An arginine on a strand of bacterial ferrous iron transport protein A stood out at this site, held between aspartates from the starting nanobody's CDR2. Around it lay exposed leucines, a proline-glycine loop and more charged side chains. All structures and outcomes here are computed predictions, and none was checked by experiment.

The target sequence: MRIQMTTLKELPVGGKALIRKVGGNPVLKKRLLIMGVVPGTRVSVDNVAPLGDPIDIALKGFHLSLRKEEAEFIEVEVL

The starting nanobody, numbered sequentially rather than by an antibody scheme: DVQLQASGGGSVQAGGSLRLSCVASQNISTFGLLGWYRQVPGSQRERVALIVDDDLMYAGSVEGRFTISRDNAKNSIYLQMNNLKPEDSAVYYCRAFGLNDYWGQGTQVTVSS

Modelled complex:
């Protein structure tokens, strides 16, 4: 069980991870941070729609839906 | 800046026990992940036991033999290691991860058959 880094886009349904870094352009980064997608937060993937988009995630007792373009900039450490 | 000091390693025979300690220079209650990892030379550092919020997670190879715990009053994280096997030989590192990611310096565990 090694330390495995990936993005939230690549995390499978049922996957759990810790957010390491939120990247992307400044507008996207600010929006993600405002929504509560911040480093040190636990996240899990609840569902991925058939075309891979949107991705439904759970954070600290609430849920968000992300586009894959947003999820690809959220670096996570797989739990 | 948080400093983590790991200790408690040593040499034991297979079947023996060791207790690792990791003392933080600051309050550990603010970290979302506390844990122990281990590394054998030439390999990547691997997870052994974690506290993630209130959940405990163990590598399958150590489940039932190792117990992670914390003492917030002493800013300390522990790893009780029972029924040790030669495969458990490694440098063990403690970690505290939140907004920042901090690692201890490591403590060597050597298990001889």
């Amino acid at each position: 069980m090694r330390i495995q880094m990936t993005t939230l886009k690549e995390l499978p349904v049922g996957g759990k991870a810790l957010i390491r870094k939120v990247g992307g352009n400044p507008v996207l980064k600010k929006r993600l941070l405002i929504m509560g997608v911040v480093p040190g937060t636990r996240v899990s993937v609840d569902n991925v729609a058939p075309l891979g988009d949107p991705i439904d995630i759970a954070l600290k007792g609430f849920h968000l839906s992300l586009r894959k373009e947003e999820a690809e900039f959220i670096e996570v450490e797989v739990l | 800046d948080v400093q983590l000091q790991a200790s408690g390693g040593g040499s034991v025979q297979a079947g023996g026990s060791l207790r690792l300690s990791c003392v933080a220079s600051q309050n550990i209650s603010t970290f979302g992940l506390l844990g122990w990892y281990r590394q054998v030379p030439g390999s990547q550092r691997e997870r052994v036991a974690l506290i993630v919020d209130d959940d405990l997670m163990y590598a399958g190879s150590v489940e039932g033999r190792f117990t992670i715990s914390r003492d917030n009053a002493k800013n300390s994280i522990y790893l009780q290691m029972n029924n040790l096997k030669p495969e458990d030989s490694a440098v063990y590192y403690c970690r505290a991860f939140g907004l920042n990611d901090y690692w201890g310096q490591g403590t060597q565990v050597t298990v001889s058959s």

Each candidate was built on and compared with the template, the best design up to that point. The first carried L33K, at a CDR1 leucine that rested against target L18. It was strongly disfavored by the calculation, and no reliable binding mode emerged. A charge was probably costly against that hydrophobic side chain.

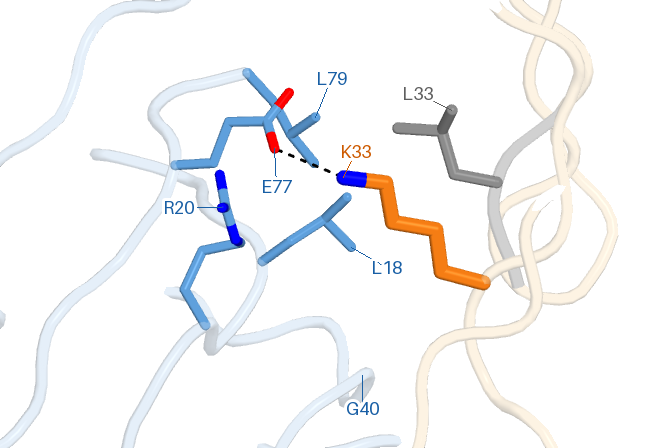
L33K near target L18, R20 and E77, with the old side chain gray, the new one orange and target residues blue. These views use one predicted model apiece and draw its polar contacts as dashes; the discussion ignores those that don't recur across predictions.

G98Y and L99I changed neighboring CDR3 residues that only grazed the target loop, G98 at P39 and G40, and L99 at P39. The pair outperformed the template in silico and was carried forward. Y98 lay against target V38, I99 formed a backbone hydrogen bond with target P39, and binder F97 also reached that proline. CDR3 seemed better seated, though neither mutation could be credited alone.

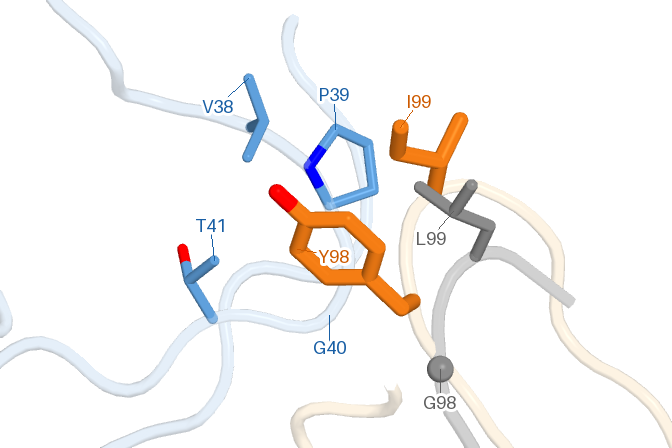
G98Y and L99I beside target V38, P39, G40 and T41.

G32N added a side chain to a CDR1 glycine that brushed target G40. By the model, this candidate was far less likely to bind. It could not be placed with confidence, perhaps because the position needed glycine's small size or backbone freedom.

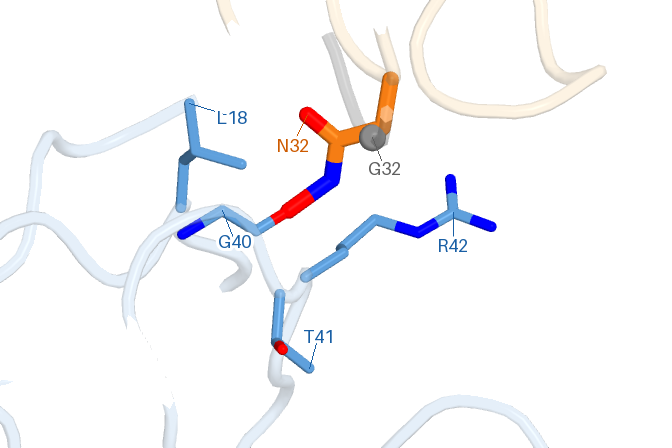
G32N with target L18, G40, T41 and R42.

In CDR3, R95I replaced an arginine that formed a salt bridge with target E77 but sat near the like charge of target R20. The mutation was predicted to be highly deleterious. No dependable pose remained, suggesting that the bridge outweighed any repulsion.

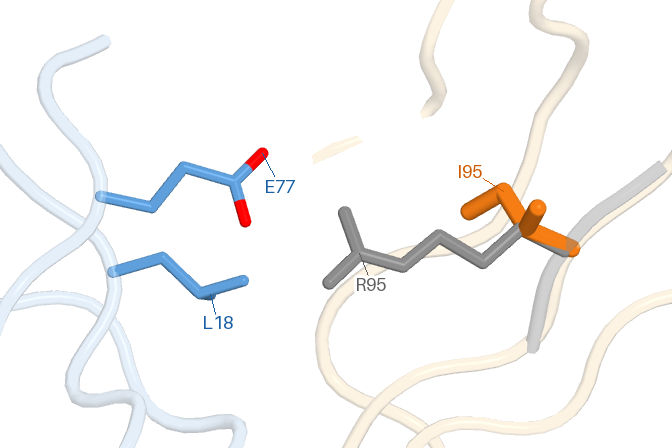
R95I laid onto the template's pose, near target L18 and E77.

V52D and D55Q came together in CDR2, where V52 touched target R42 and L79, and D55 paired with R42. This candidate underperformed in silico. D52 bridged to target R42 and K60 but left L79, while Q55 hydrogen-bonded to R42. Binder D53 switched from R42 to K60, and binder A59 met target M1. The rearranged charges apparently did not repay the lost contacts.

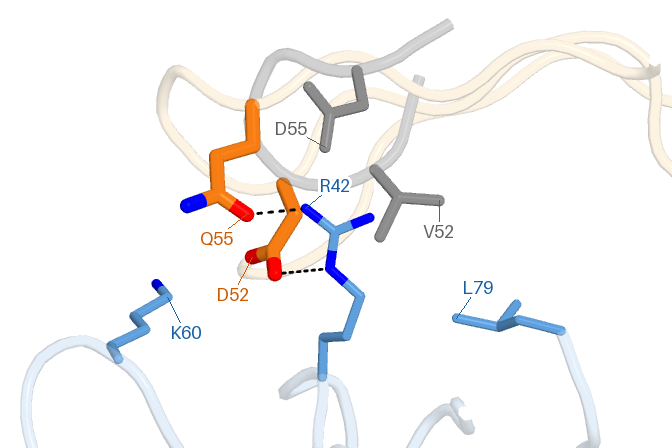
V52D and D55Q with target R42, K60 and L79.

Y98R exchanged the tyrosine on target V38 for arginine, and the calculation disfavored it. R98 merely skimmed the target loop, binder F97 and I99 lost their hold on target P39, and binder D53 lost target R42. The ring may have been steadying its neighbors.

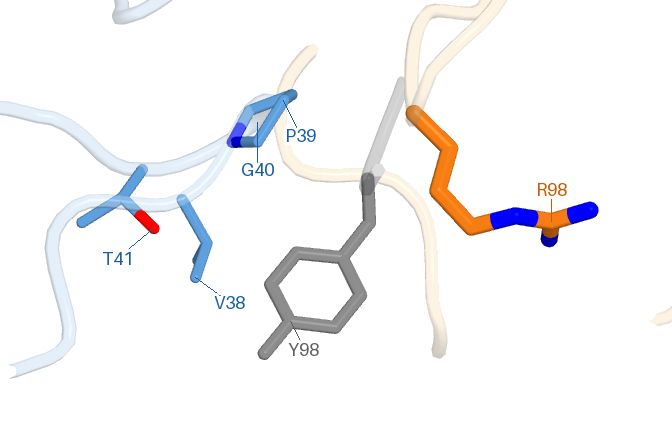
Y98R beside target V38, P39, G40 and T41.

G32D put an acid in place of the glycine near target G40. It underperformed severely in silico, with no trustworthy pose. Since neutral asparagine had fared similarly, crowding or backbone strain seemed likelier than charge alone.

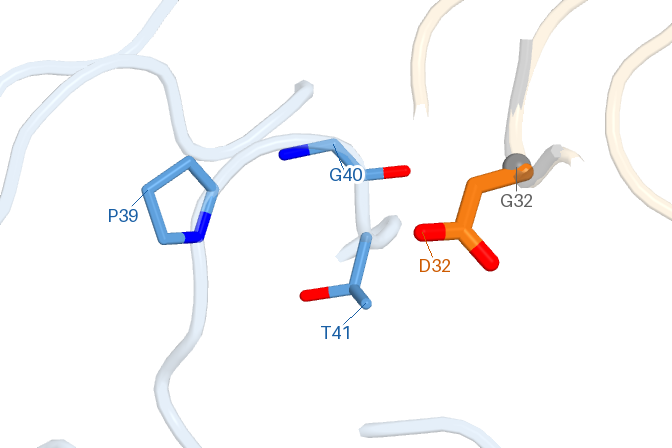
G32D laid onto the template's pose, near target P39, G40 and T41.

With L33Q, the leucine on target L18 became polar but uncharged. The model judged binding less likely. Q33 still touched L18, as binder V52 now did, and binder D53 met target K60. Glutamine was presumably easier to accommodate than lysine, yet a poorer hydrophobic partner than leucine.

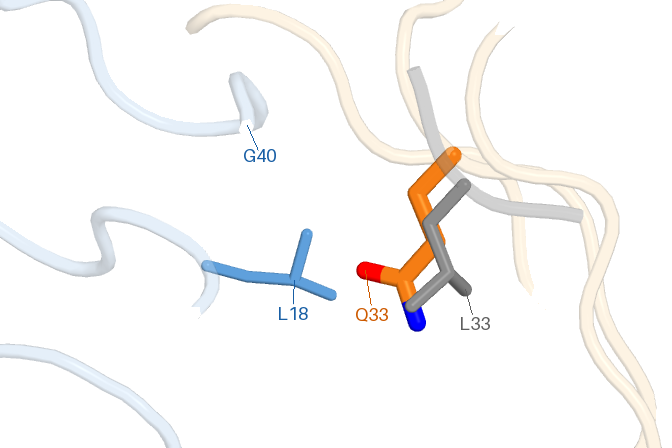
L33Q with target L18 and G40.

M57W enlarged the CDR2 methionine that leaned on target L79. This was predicted to be deleterious. Tryptophan found no consistent target contact, possibly because its rigid double ring could not fit where methionine had.

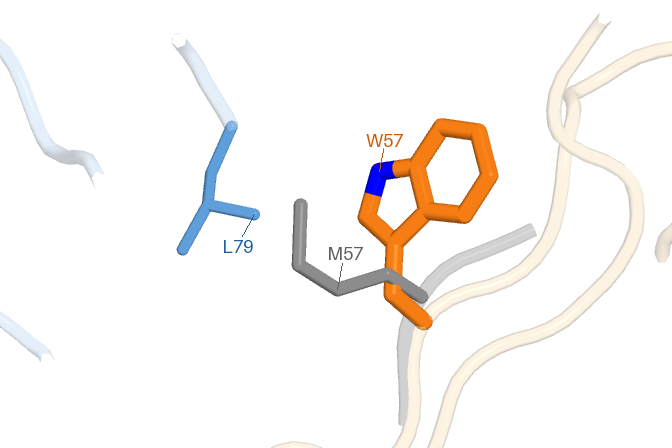
M57W near target L79.

I99T altered the residue whose backbone bonded to target P39. The calculation heavily disfavored it and gave no convincing complex. Threonine has the same backbone groups and is also beta-branched, so the loss of hydrophobic character was the probable cause.

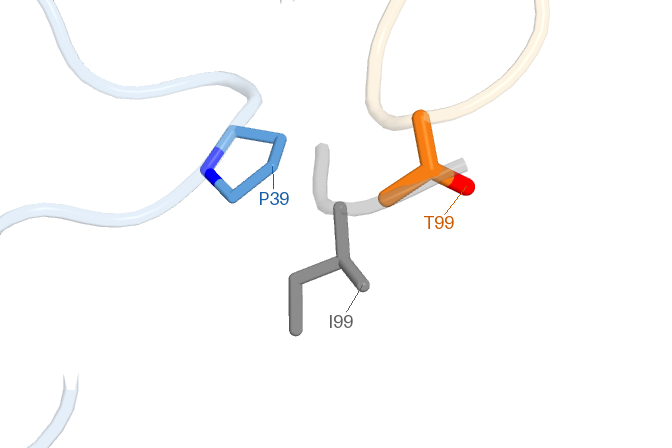
I99T near target P39.

M57Y offered target L79 a tyrosine instead of the methionine that touched it. Predicted to be beneficial, it joined the template. Y57 kept the L79 contact, and a single ring plausibly gave the leucine a firm surface without tryptophan's bulk.

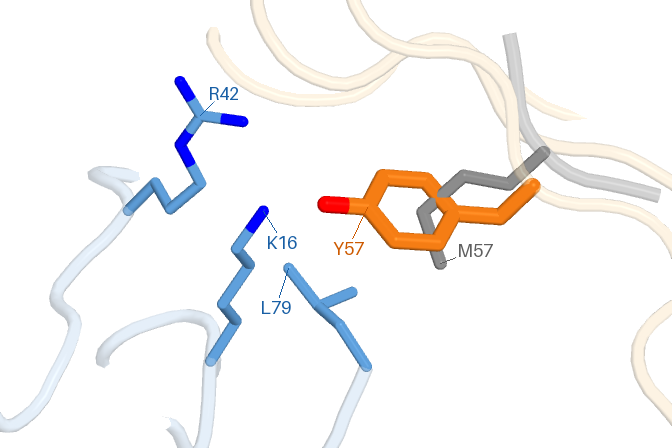
M57Y with target K16, R42 and L79.

Next door in CDR2, L56I changed a residue with no persistent target contact. It was predicted to be neutral and was not kept. Isoleucine did not engage the target either, which probably explains the indifference.

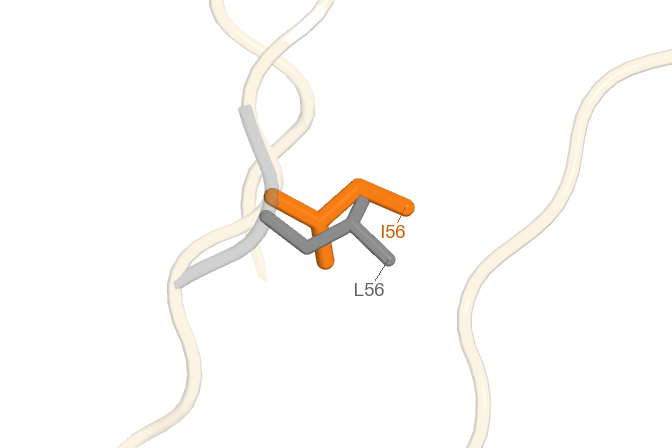
L56I, with no target residue close enough to draw.

F97W expanded the CDR3 ring that by now covered target L18, R20, P39 and G40. The candidate performed about as well as the template in silico, and phenylalanine stayed. Tryptophan kept those contacts and added target I19 and E77, so wider coverage brought no evident gain.

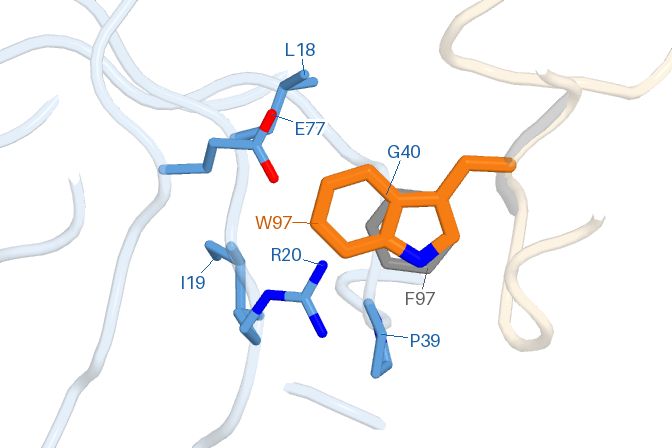
F97W among target L18, I19, R20, P39, G40 and E77.

Y98I replaced the tyrosine, which in this template touched target V38 and T41. Binding became much less likely, by the model. I98 made a backbone hydrogen bond to target G40 and binder D54 paired with target K60, but binder F97 and I99 let go of target P39, and binder D53 of target R42. These losses echoed Y98R and suggested that the loop had slipped without its ring.

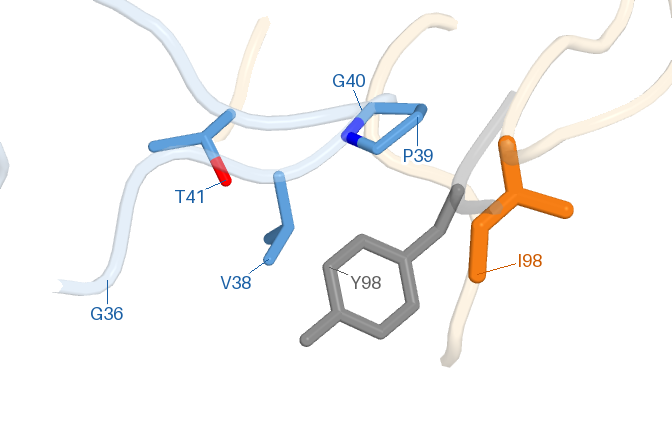
Y98I beside target V38, P39, G40 and T41.

Another candidate combined L50P, at a CDR2 leucine that scarcely reached target L79, with F97W, at the ring spanning target L18, R20, P39 and G40. It underperformed by a wide margin in silico. P50 had no stable target contact, and W97 kept the old ring's partners. However, binder Y98 left target V38 and T41, and binder I99 lost its bond to target P39, pointing to an unseated CDR3.

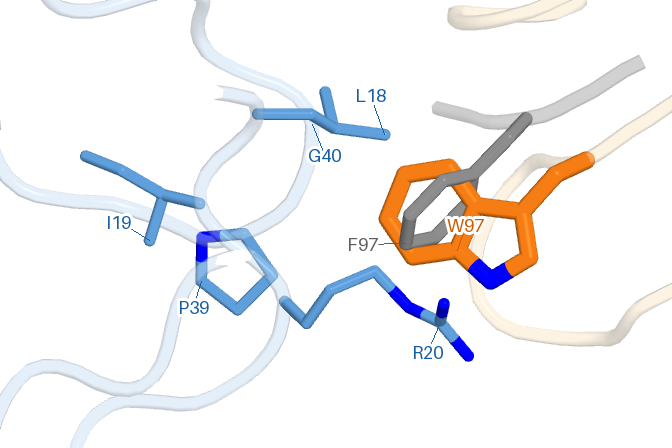
F97W with target L18, I19, R20, P39 and G40.

F97V put a small branched side chain in place of the ring covering target L18, R20, P39 and G40. It was predicted to be deleterious. Valine reached only L18, and binder Y98 lost target T41, suggesting that an aromatic was needed to span strand and loop.

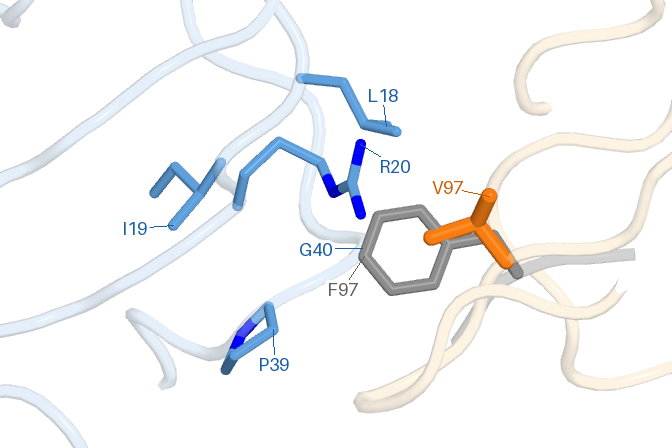
F97V with target L18, I19, R20, P39 and G40.

L50P was then made alone, replacing the leucine in glancing contact with target L79. The calculation favored this candidate, and it became the template. Proline made no lasting target contact, so the contacts do not explain the gain. With F97W predicted to be neutral alone, the two mutations appeared incompatible in combination.

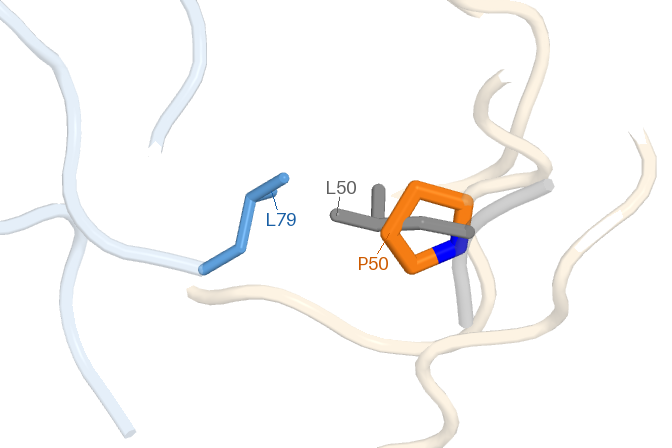
L50P near target L79.

The best design overall carried L50P, M57Y, G98Y and L99I. It far outperformed the starting nanobody in silico, with a confidently modelled interface in which Y57 also hydrogen-bonded to target R42 and I99 touched target V38.

Its sequence: DVQLQASGGGSVQAGGSLRLSCVASQNISTFGLLGWYRQVPGSQRERVAPIVDDDLYYAGSVEGRFTISRDNAKNSIYLQMNNLKPEDSAVYYCRAFYINDYWGQGTQVTVSS

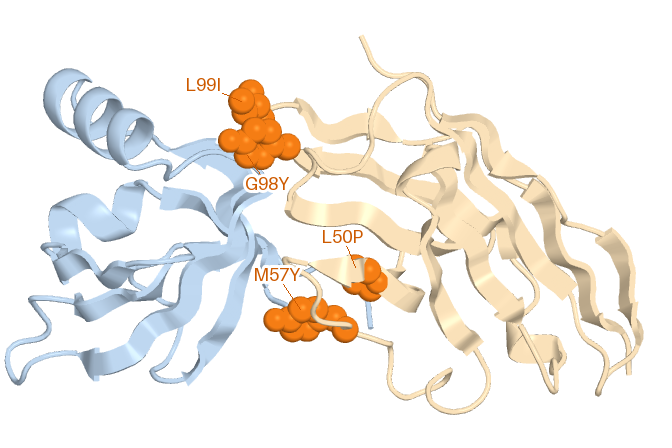
The whole final complex, with the target pale blue, the binder pale orange and side chains that differ from the start as orange spheres.

The predictions favored a binder that covered target L18 and the V38 to T41 segment, using leucine at 33, an aromatic at 97, tyrosine at 98 and a hydrophobic residue at 99 whose backbone could reach target P39. Around that patch, they favored R95 against target E77, and V52 and Y57 against target L79, with D53 and D55 facing target R42. Binder D101 paired with target R20, and framework Y37, Q44, R47 and W103 held the target's N-terminus, though none of these was varied. Proline at 50 was favored alongside F97 but not W97. The changes to avoid, by the model, were asparagine or aspartate at 32, polar residues at 33 or 99, tryptophan at 57, and removal of R95 or either aromatic ring at 97 and 98.